# Antibody Fv variants against an RNA-binding S4 domain-containing protein

Target, from Synechococcales: MAVRFELRPVAELALPAPRPQRDLHTVEASQRLDAVASAGFGLSRNRMATLIREGAVRINWKVVTSPSRELAVGERVQLEGRGELRVEGVSETKRGCWRIHLIRS

Starting Fv, numbered sequentially along each chain: VH: EVQLVESGGGLVQPGGSLRLSCAASGFDLEDKSIHWVRQAPGKGLEWVAYIFALIEFTSYADSVKGRFTISADTSKNTAYLQMNSLRAEDTAVYYCARMNKLRGNSFDYWGQGTLVTVSS VL: DIQMTQSPSSLSASVGDRVTITCRASQSIGNFLAWYQQKPGKAPKLLIYSASSLASGVPSRFSGSRSGTDFTLTISSLQPEDFATYYCQQGYKPSGPITFGQGTKVEIK

A model of the two together, with the target as the first chain:
Amino acid sequence: MAVRFELRPVAELALPAPRPQRDLHTVEASQRLDAVASAGFGLSRNRMATLIREGAVRINWKVVTSPSRELAVGERVQLEGRGELRVEGVSETKRGCWRIHLIRS
Amino acid sequence: EVQLVESGGGLVQPGGSLRLSCAASGFDLEDKSIHWVRQAPGKGLEWVAYIFALIEFTSYADSVKGRFTISADTSKNTAYLQMNSLRAEDTAVYYCARMNKLRGNSFDYWGQGTLVTVSS
Amino acid sequence: DIQMTQSPSSLSASVGDRVTITCRASQSIGNFLAWYQQKPGKAPKLLIYSASSLASGVPSRFSGSRSGTDFTLTISSLQPEDFATYYCQQGYKPSGPITFGQGTKVEIK
Repeated sequence: MAVRFELRPVAELALPAPRPQRDLHTVEASQRLDAVASAGFGLSRNRMATLIREGAVRINWKVVTSPSRELAVGERVQLEGRGELRVEGVSETKRGCWRIHLIRS
Repeated sequence: EVQLVESGGGLVQPGGSLRLSCAASGFDLEDKSIHWVRQAPGKGLEWVAYIFALIEFTSYADSVKGRFTISADTSKNTAYLQMNSLRAEDTAVYYCARMNKLRGNSFDYWGQGTLVTVSS
Repeated sequence: DIQMTQSPSSLSASVGDRVTITCRASQSIGNFLAWYQQKPGKAPKLLIYSASSLASGVPSRFSGSRSGTDFTLTISSLQPEDFATYYCQQGYKPSGPITFGQGTKVEIK
């Protein structure tokens, strides 16, 4: 008996399957969108900058076209076709860089 | 000047195959999302497939999944639609269109279309 | 999938008339709504993007508006070249599924 059925509202039945979430940590010289998203999505920084300028990236569902836009804790970055990053934490390293904790889904 | 030119349409029997081309000029195809949209005679517009070569991502309408494959050759600035297991209901004019993500994901440029007829 | 219900399916109008065409989305799509004009034997032409922004080279008699999930294309004074079929298109997800309204044929009265 591995499967159980419960009567649920239609909205709960329509919920998408949970996306796998991964914790990612990156160290960057700044909190710039192009640097953080490049690390989080696994793309070159040049490709990431092109994607941002072409409108493929949103922050909190709004299109952002500036690669230099700085990310803050709590912001969610969406990339067309690749999913979402959520900025969970930012801390300064001993060398003056920034350690950024991301949740990728 | 931005242009999209479709080619490769024609008459084919049910169960046959056909490959459409969409040659782009005036922009780098790799940097834009390219879509195929079809229109059956006397009918409305139906989205078919999408490719975004820069991120190596594709998607398809349910009606064509498993039968159609969209691809791109960025060195030729050209997208392709490989259509297999064709059916009568695939008869349509096929357009390729460029999406402008800075303009609300609208299609700002369309080719003139290529006719595919699937008939015995 | 997001369904676009467009109305009316056809209408007859005279030159100079004000024409209104509506589309309703089955769920929220924000401003990711475009309007197209299509003449027989031609590809669609973008008129309005982002619900209310006029595309380049499109006459100012065309306008778009949004109220929630209801979208309206208005032609303030119909011209002879405006007799065509009009489609709305939602683009909420750029990777699709992309859906169109069924079209509205505007005919000369």

All structures and binding outcomes here are computed, and none has been measured.

## 1. VH p.Leu102Tyr

The binder with VH p.Leu102Tyr should bind far less avidly than the starting baseline. In CDR-H3, Leu102 rests against target Glu54 and Gly55. With tyrosine no reliable complex is predicted, perhaps because the ring is too bulky.

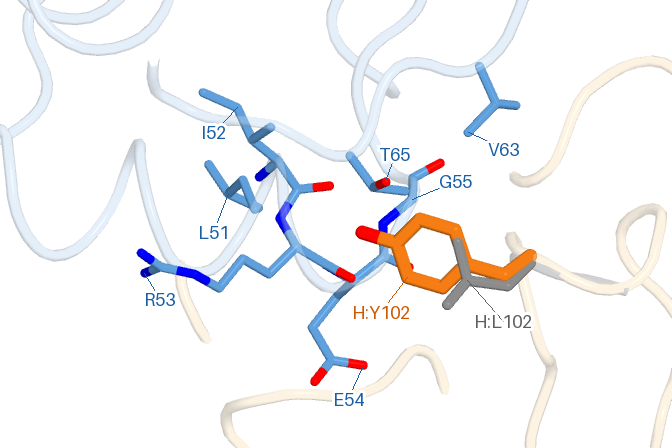
VH p.Leu102Tyr overlaid on the baseline pose near target Glu54 and Gly55, with the old side chain gray, the new one orange and target residues blue. In every panel, a dashed line is a polar contact in that particular model; the discussion ignores those that don't recur across predictions.

## 2. VH p.Ile55Val and VL p.Phe32Trp

Per the model, this pair probably leaves affinity about unchanged. In CDR-H2, Val55 keeps isoleucine's contact with target Leu51 and backbone hydrogen bond to Arg82, and adds packing against Leu79 and Arg82. In CDR-L1, Trp32 meets target Arg58 as phenylalanine does. The baseline stays.

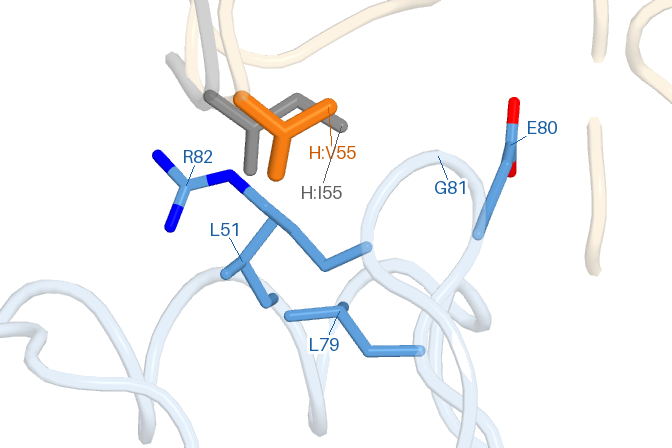
VH p.Ile55Val beside target Leu51, Leu79 and Arg82.

## 3. VL p.Tyr92Ile

VL p.Tyr92Ile yields no appreciable change in predicted binding and is not kept. Tyr92 in CDR-L3 only grazes target Arg58, whereas Ile92 forms a backbone hydrogen bond to it, apparently to little benefit.

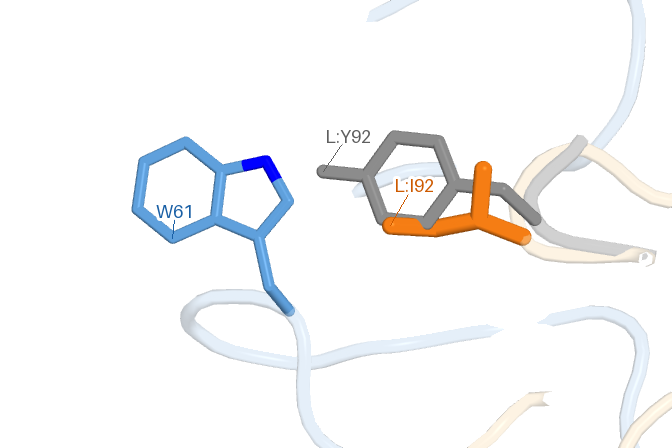
VL p.Tyr92Ile near target Trp61.

## 4. VL p.Pro94Ile

With VL p.Pro94Ile, the binder is expected to bind more strongly, and this variant becomes the baseline. Proline in CDR-L3 contacts only target Glu80, while isoleucine also reaches Arg58, Gln78 and Leu79, plausibly covering this surface better. VL Phe32 gains contact with target Val63, and VL Ser95 a hydrogen bond to the target's Gly81 backbone.

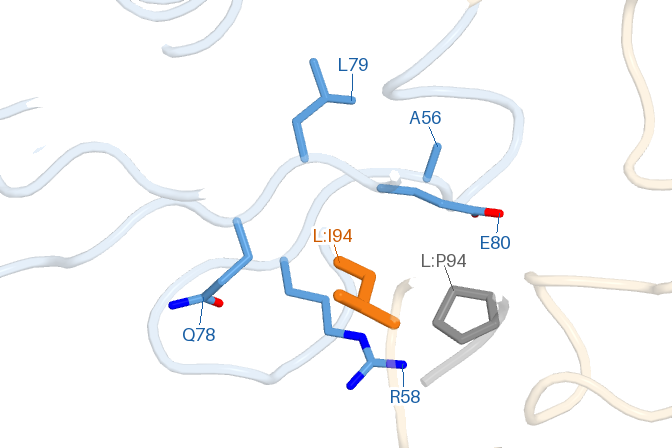
VL p.Pro94Ile near target Arg58, Gln78, Leu79 and Glu80, with the old binder overlaid on the new pose.

## 5. VH p.Leu54Ile and VL p.Lys93Tyr

This double variant should bind about as avidly as the baseline, which stays. In CDR-H2, Ile54 adds target Thr50 to leucine's contacts with Arg47 and Leu51. VL residue 93 only brushes target Arg58 either way. VH Lys32 and Lys101 gain packing against target Glu54 and Glu80, respectively, while VL Phe32 loses target Val63.

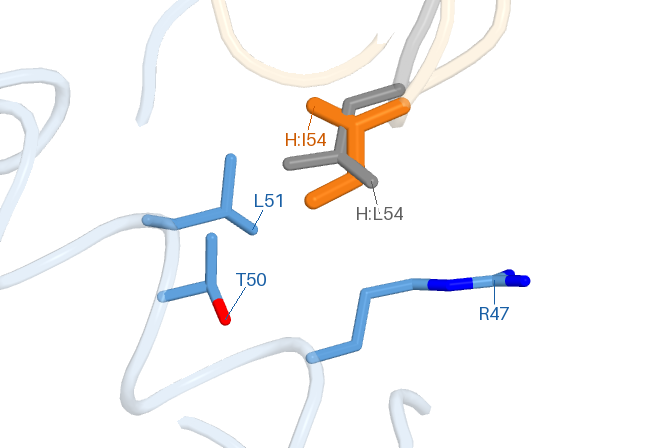
VH p.Leu54Ile beside target Arg47, Thr50 and Leu51.

## 6. VL p.Tyr92Trp

Per the model, VL p.Tyr92Trp probably boosts affinity, and it joins the baseline. Tyr92 by now makes a backbone hydrogen bond to target Arg58. Tryptophan preserves this and also lies against target Trp61. The larger ring likely supplies packing that neither tyrosine nor isoleucine provides.

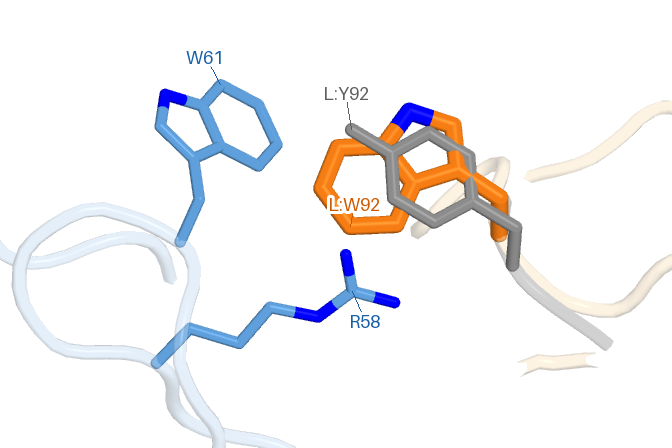
VL p.Tyr92Trp beside target Arg58 and Trp61.

## 7. VH p.Leu102Phe

VH p.Leu102Phe gives a far worse predicted binder. Leucine contacts target Glu54, but phenylalanine leaves the model without a dependable binding mode. This suggests that the ring itself, rather than tyrosine's hydroxyl, is the obstacle.

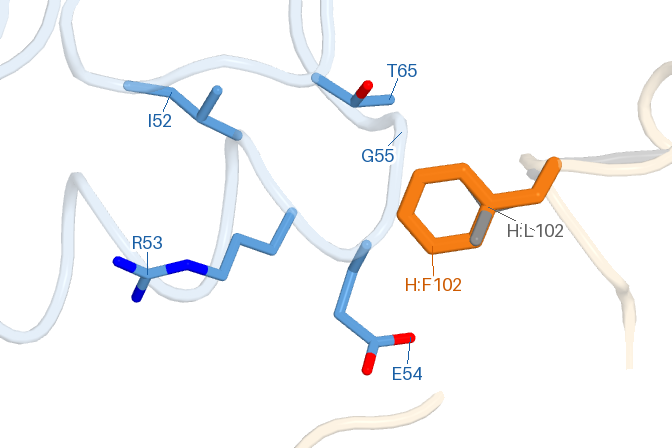
VH p.Leu102Phe overlaid on the baseline pose near target Arg53, Glu54 and Gly55.

## 8. VH p.Leu102Tyr

If the current baseline receives VH p.Leu102Tyr, it is predicted to bind much less strongly. Replacing the leucine against target Glu54 again yields no trustworthy complex, so the improved CDR-L3 does not appear to compensate.

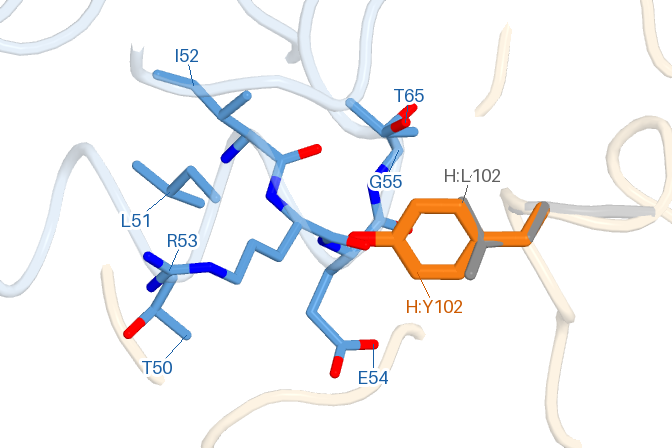
VH p.Leu102Tyr overlaid on the baseline pose near target Arg53, Glu54 and Gly55.

## 9. VH p.Ile55Leu

The binder with VH p.Ile55Leu should bind far less avidly than the baseline. Isoleucine contacts target Leu51 and hydrogen-bonds through its backbone to Arg82, whereas leucine gives no credible docking. Since valine is tolerated in variant 2, the site may need branching at the β-carbon.

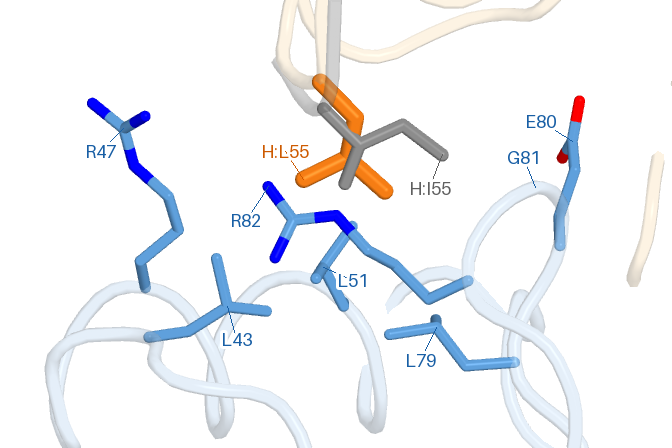
VH p.Ile55Leu among target Leu51, Leu79 and Arg82.

## 10. VH p.Phe57Tyr and VL p.Phe32Ser

Per the model, these mutations probably lower affinity. Either ring at CDR-H2 position 57 rests on target Gly81, but Ser32 loses phenylalanine's contact with target Arg58 and finds no stable replacement. That loss is a plausible cause, although neither mutation is tested alone.

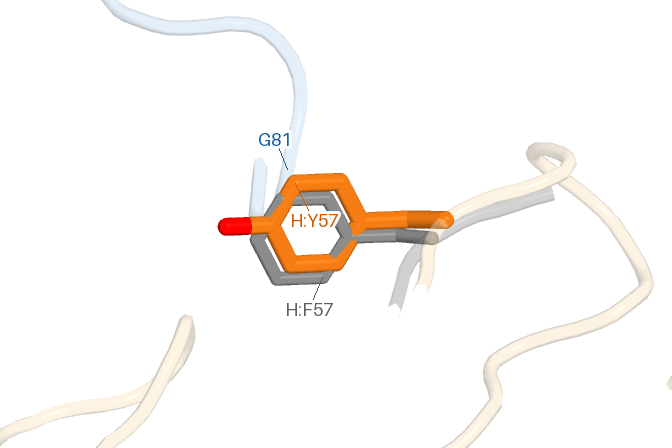
VH p.Phe57Tyr beside target Gly81.

## 11. VL p.Ser95His

VL p.Ser95His makes a worse predicted binder. Histidine retains serine's hydrogen bond to the target's Gly81 backbone and adds packing there. However, VH Ser33 loses its hydrogen bond to target Glu80, VH Tyr50 its packing on Glu80, and VL Trp92 its backbone bond to target Arg58. The larger residue may displace its surroundings.

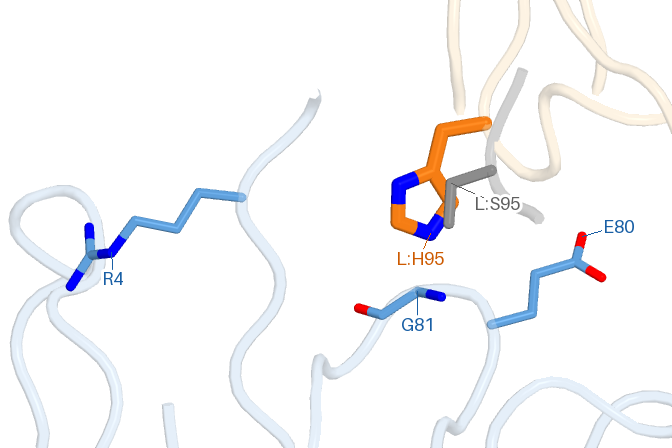
VL p.Ser95His near target Glu80 and Gly81.

## 12. VH p.Leu54Arg

With VH p.Leu54Arg, the binder is expected to bind much less strongly. Leucine lies against target Arg47, Thr50 and Leu51, while arginine produces no reliable complex. A positive charge probably suits neither the neighboring Arg47 nor the nonpolar Leu51.

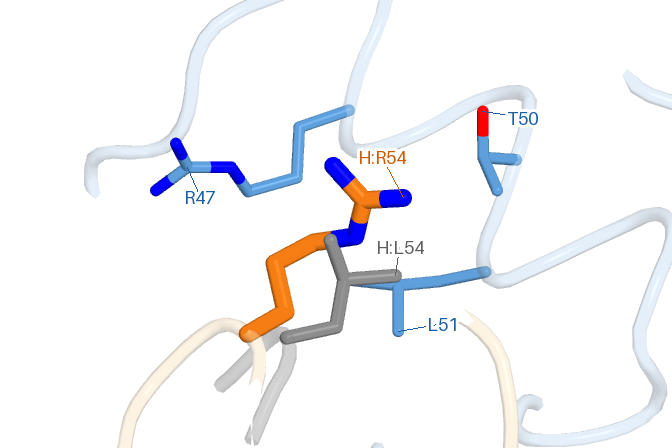
VH p.Leu54Arg overlaid on the baseline pose near target Arg47, Thr50 and Leu51.

## 13. VH p.Ser33Arg and VH p.Phe52Glu

This double variant should bind far less avidly than the baseline. Ser33 in CDR-H1 hydrogen-bonds to target Glu80, and Phe52 in CDR-H2 covers target Leu51, Ala56 and Glu80. With both replaced, the model cannot place the binder with confidence. Arginine may crowd the site, or glutamate may repel Glu80 while giving up nonpolar packing.

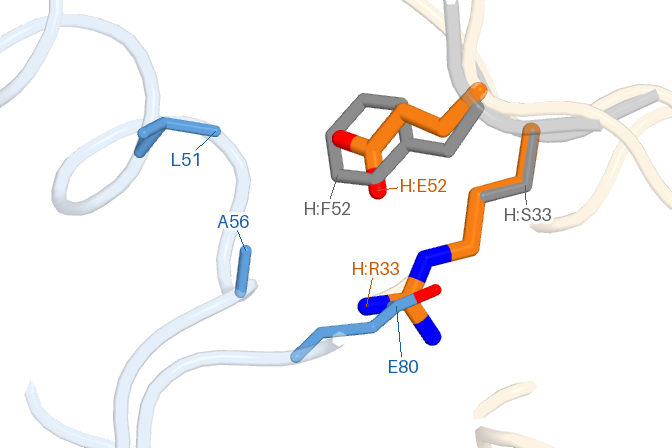
VH p.Ser33Arg and p.Phe52Glu overlaid on the baseline pose near target Leu51, Ala56 and Glu80.

## 14. VH p.Leu54Ile and VH p.Glu56Ser

Per the model, this pair probably boosts affinity, and both mutations enter the baseline. Ile54 meets target Arg47, Thr50 and Leu51 just as leucine does, and VH residue 56 has no lasting target contact before or after. The contacts do not explain the gain, and neither mutation can be credited alone.

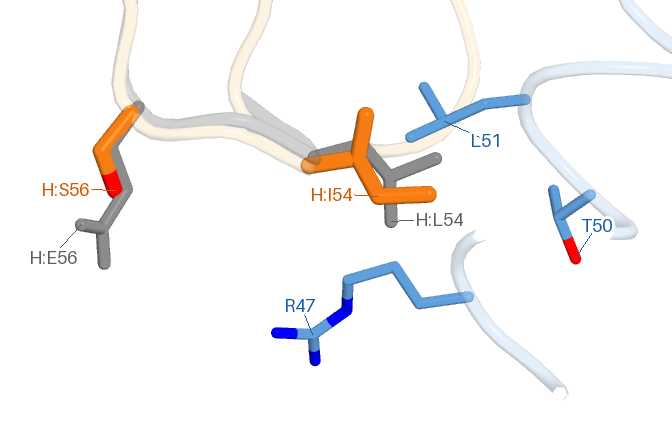
VH p.Leu54Ile and p.Glu56Ser, with target Arg47, Thr50 and Leu51.

## 15. VH p.Phe52Tyr and VL p.Ser95Ala

Together, these give a far worse predicted binder. Tyr52 keeps phenylalanine's contacts with target Leu51, Ala56 and Glu80, but Ala95 loses serine's hydrogen bond to target Gly81. VH Ser33 also loses its bond to target Glu80, and VL Ile94 leaves target Gln78, although VL Trp92 gains packing against target Arg58. Either the added or the removed hydroxyl could be responsible.

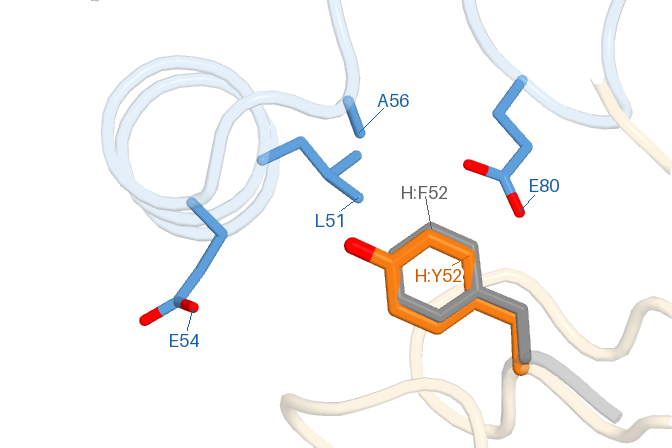
VH p.Phe52Tyr beside target Leu51, Ala56 and Glu80.

## 16. VH p.Ile54Val

If the baseline receives VH p.Ile54Val, it is predicted to bind less strongly. Valine keeps contact with target Arg47 but loses Thr50 and Leu51. It seems too short to span the helical surface that isoleucine and leucine cover.

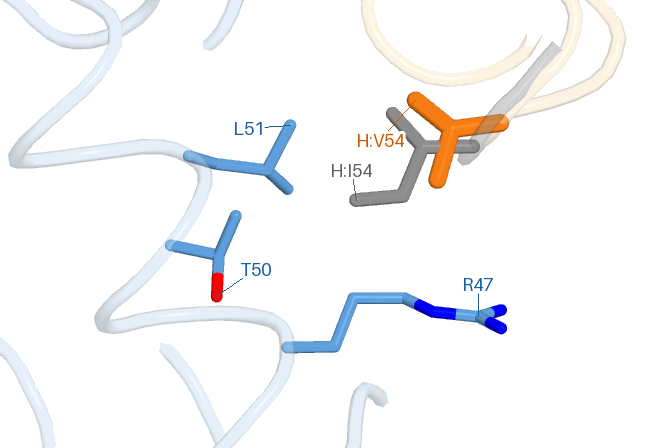
VH p.Ile54Val beside target Arg47, Thr50 and Leu51.

## 17. VH p.Lys101Ser

The binder with VH p.Lys101Ser should bind far less avidly than the baseline. Lys101 in CDR-H3 runs along target Gly55 and Ala56 and forms a salt bridge with Glu80. Serine, short and uncharged, keeps only Gly55. The VH Ser33 bond to target Glu80 and the VL Ile94 contact with target Gln78 also disappear. A new salt bridge from VH Glu30 to target Arg47 and packing of VH Leu102 on target Gly55 apparently cannot compensate.

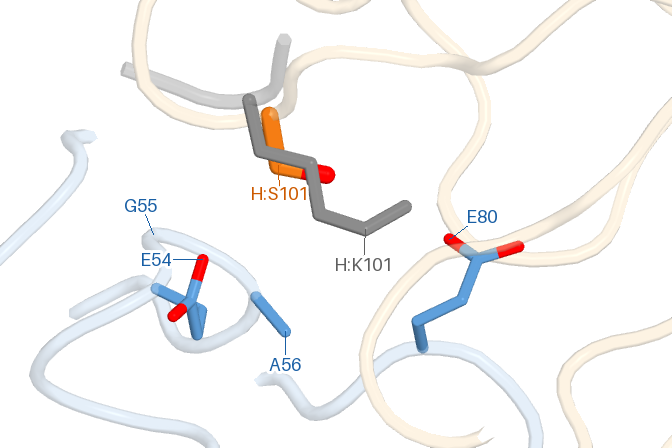
VH p.Lys101Ser near target Gly55, Ala56 and Glu80.

## 18. VH p.Asp31Glu

Per the model, VH p.Asp31Glu probably has little effect on affinity, and it is not kept. Aspartate in CDR-H1 only skims target Thr50 and Glu54. The longer glutamate settles against Thr50 but brings its negative charge close to Glu54, and these effects may cancel.

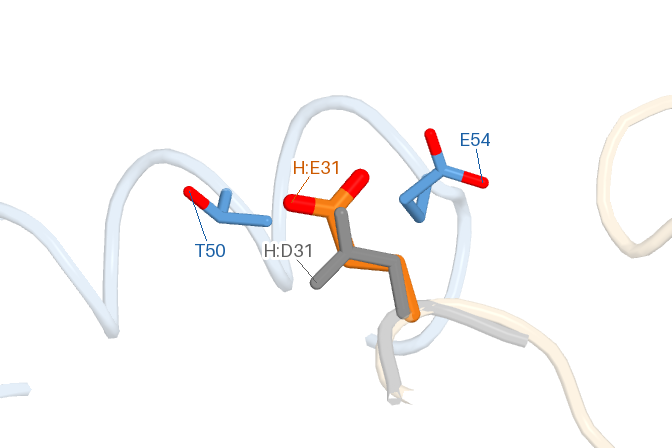
VH p.Asp31Glu near target Thr50 and Glu54.

## Final design and target preferences

The best design is variant 14, carrying VH p.Leu54Ile and p.Glu56Ser with VL p.Tyr92Trp and p.Pro94Ile. Its interface is modelled with confidence, and it is predicted to bind far better than the starting Fv.

Final sequence: VH: EVQLVESGGGLVQPGGSLRLSCAASGFDLEDKSIHWVRQAPGKGLEWVAYIFAIISFTSYADSVKGRFTISADTSKNTAYLQMNSLRAEDTAVYYCARMNKLRGNSFDYWGQGTLVTVSS VL: DIQMTQSPSSLSASVGDRVTITCRASQSIGNFLAWYQQKPGKAPKLLIYSASSLASGVPSRFSGSRSGTDFTLTISSLQPEDFATYYCQQGWKISGPITFGQGTKVEIK

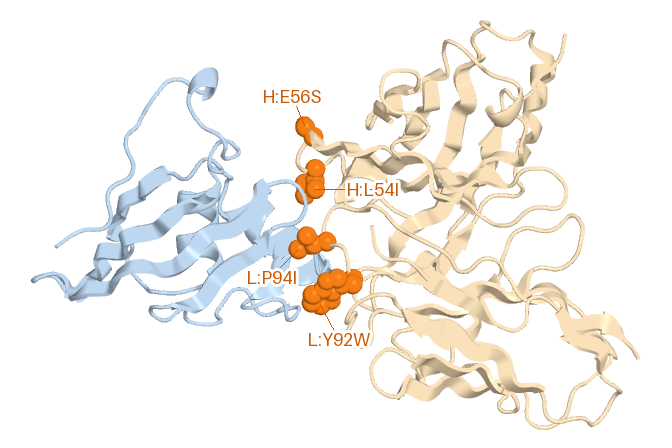
The final complex, with the target pale blue, the binder pale orange and side chains that differ from the start as orange spheres.

The predictions favor surrounding target Glu80 with a long cation, VH Lys101, and hydrogen-bonding partners, VH Ser33 and Tyr50. The target's helical surface at Arg47, Thr50 and Leu51 suits nonpolar residues: isoleucine or leucine at VH 54, a β-branched residue at VH 55, and VH Phe52 against Leu51. Target Glu54 pairs with VH Lys32 and lies against VH Leu102.

Around target Arg58 and Trp61, the predictions favor broad hydrophobic cover from VL Trp92, VL Ile94 and an aromatic residue at VL 32. Target Gly81 suits a small hydrogen-bonding residue, VL Ser95, and the ring of VH Phe57.

They disfavor aromatic rings at VH 102, arginine or valine at VH 54, leucine at VH 55, histidine at VL 95, charges at VH 33 and 52 together, and loss of the salt bridge to target Glu80.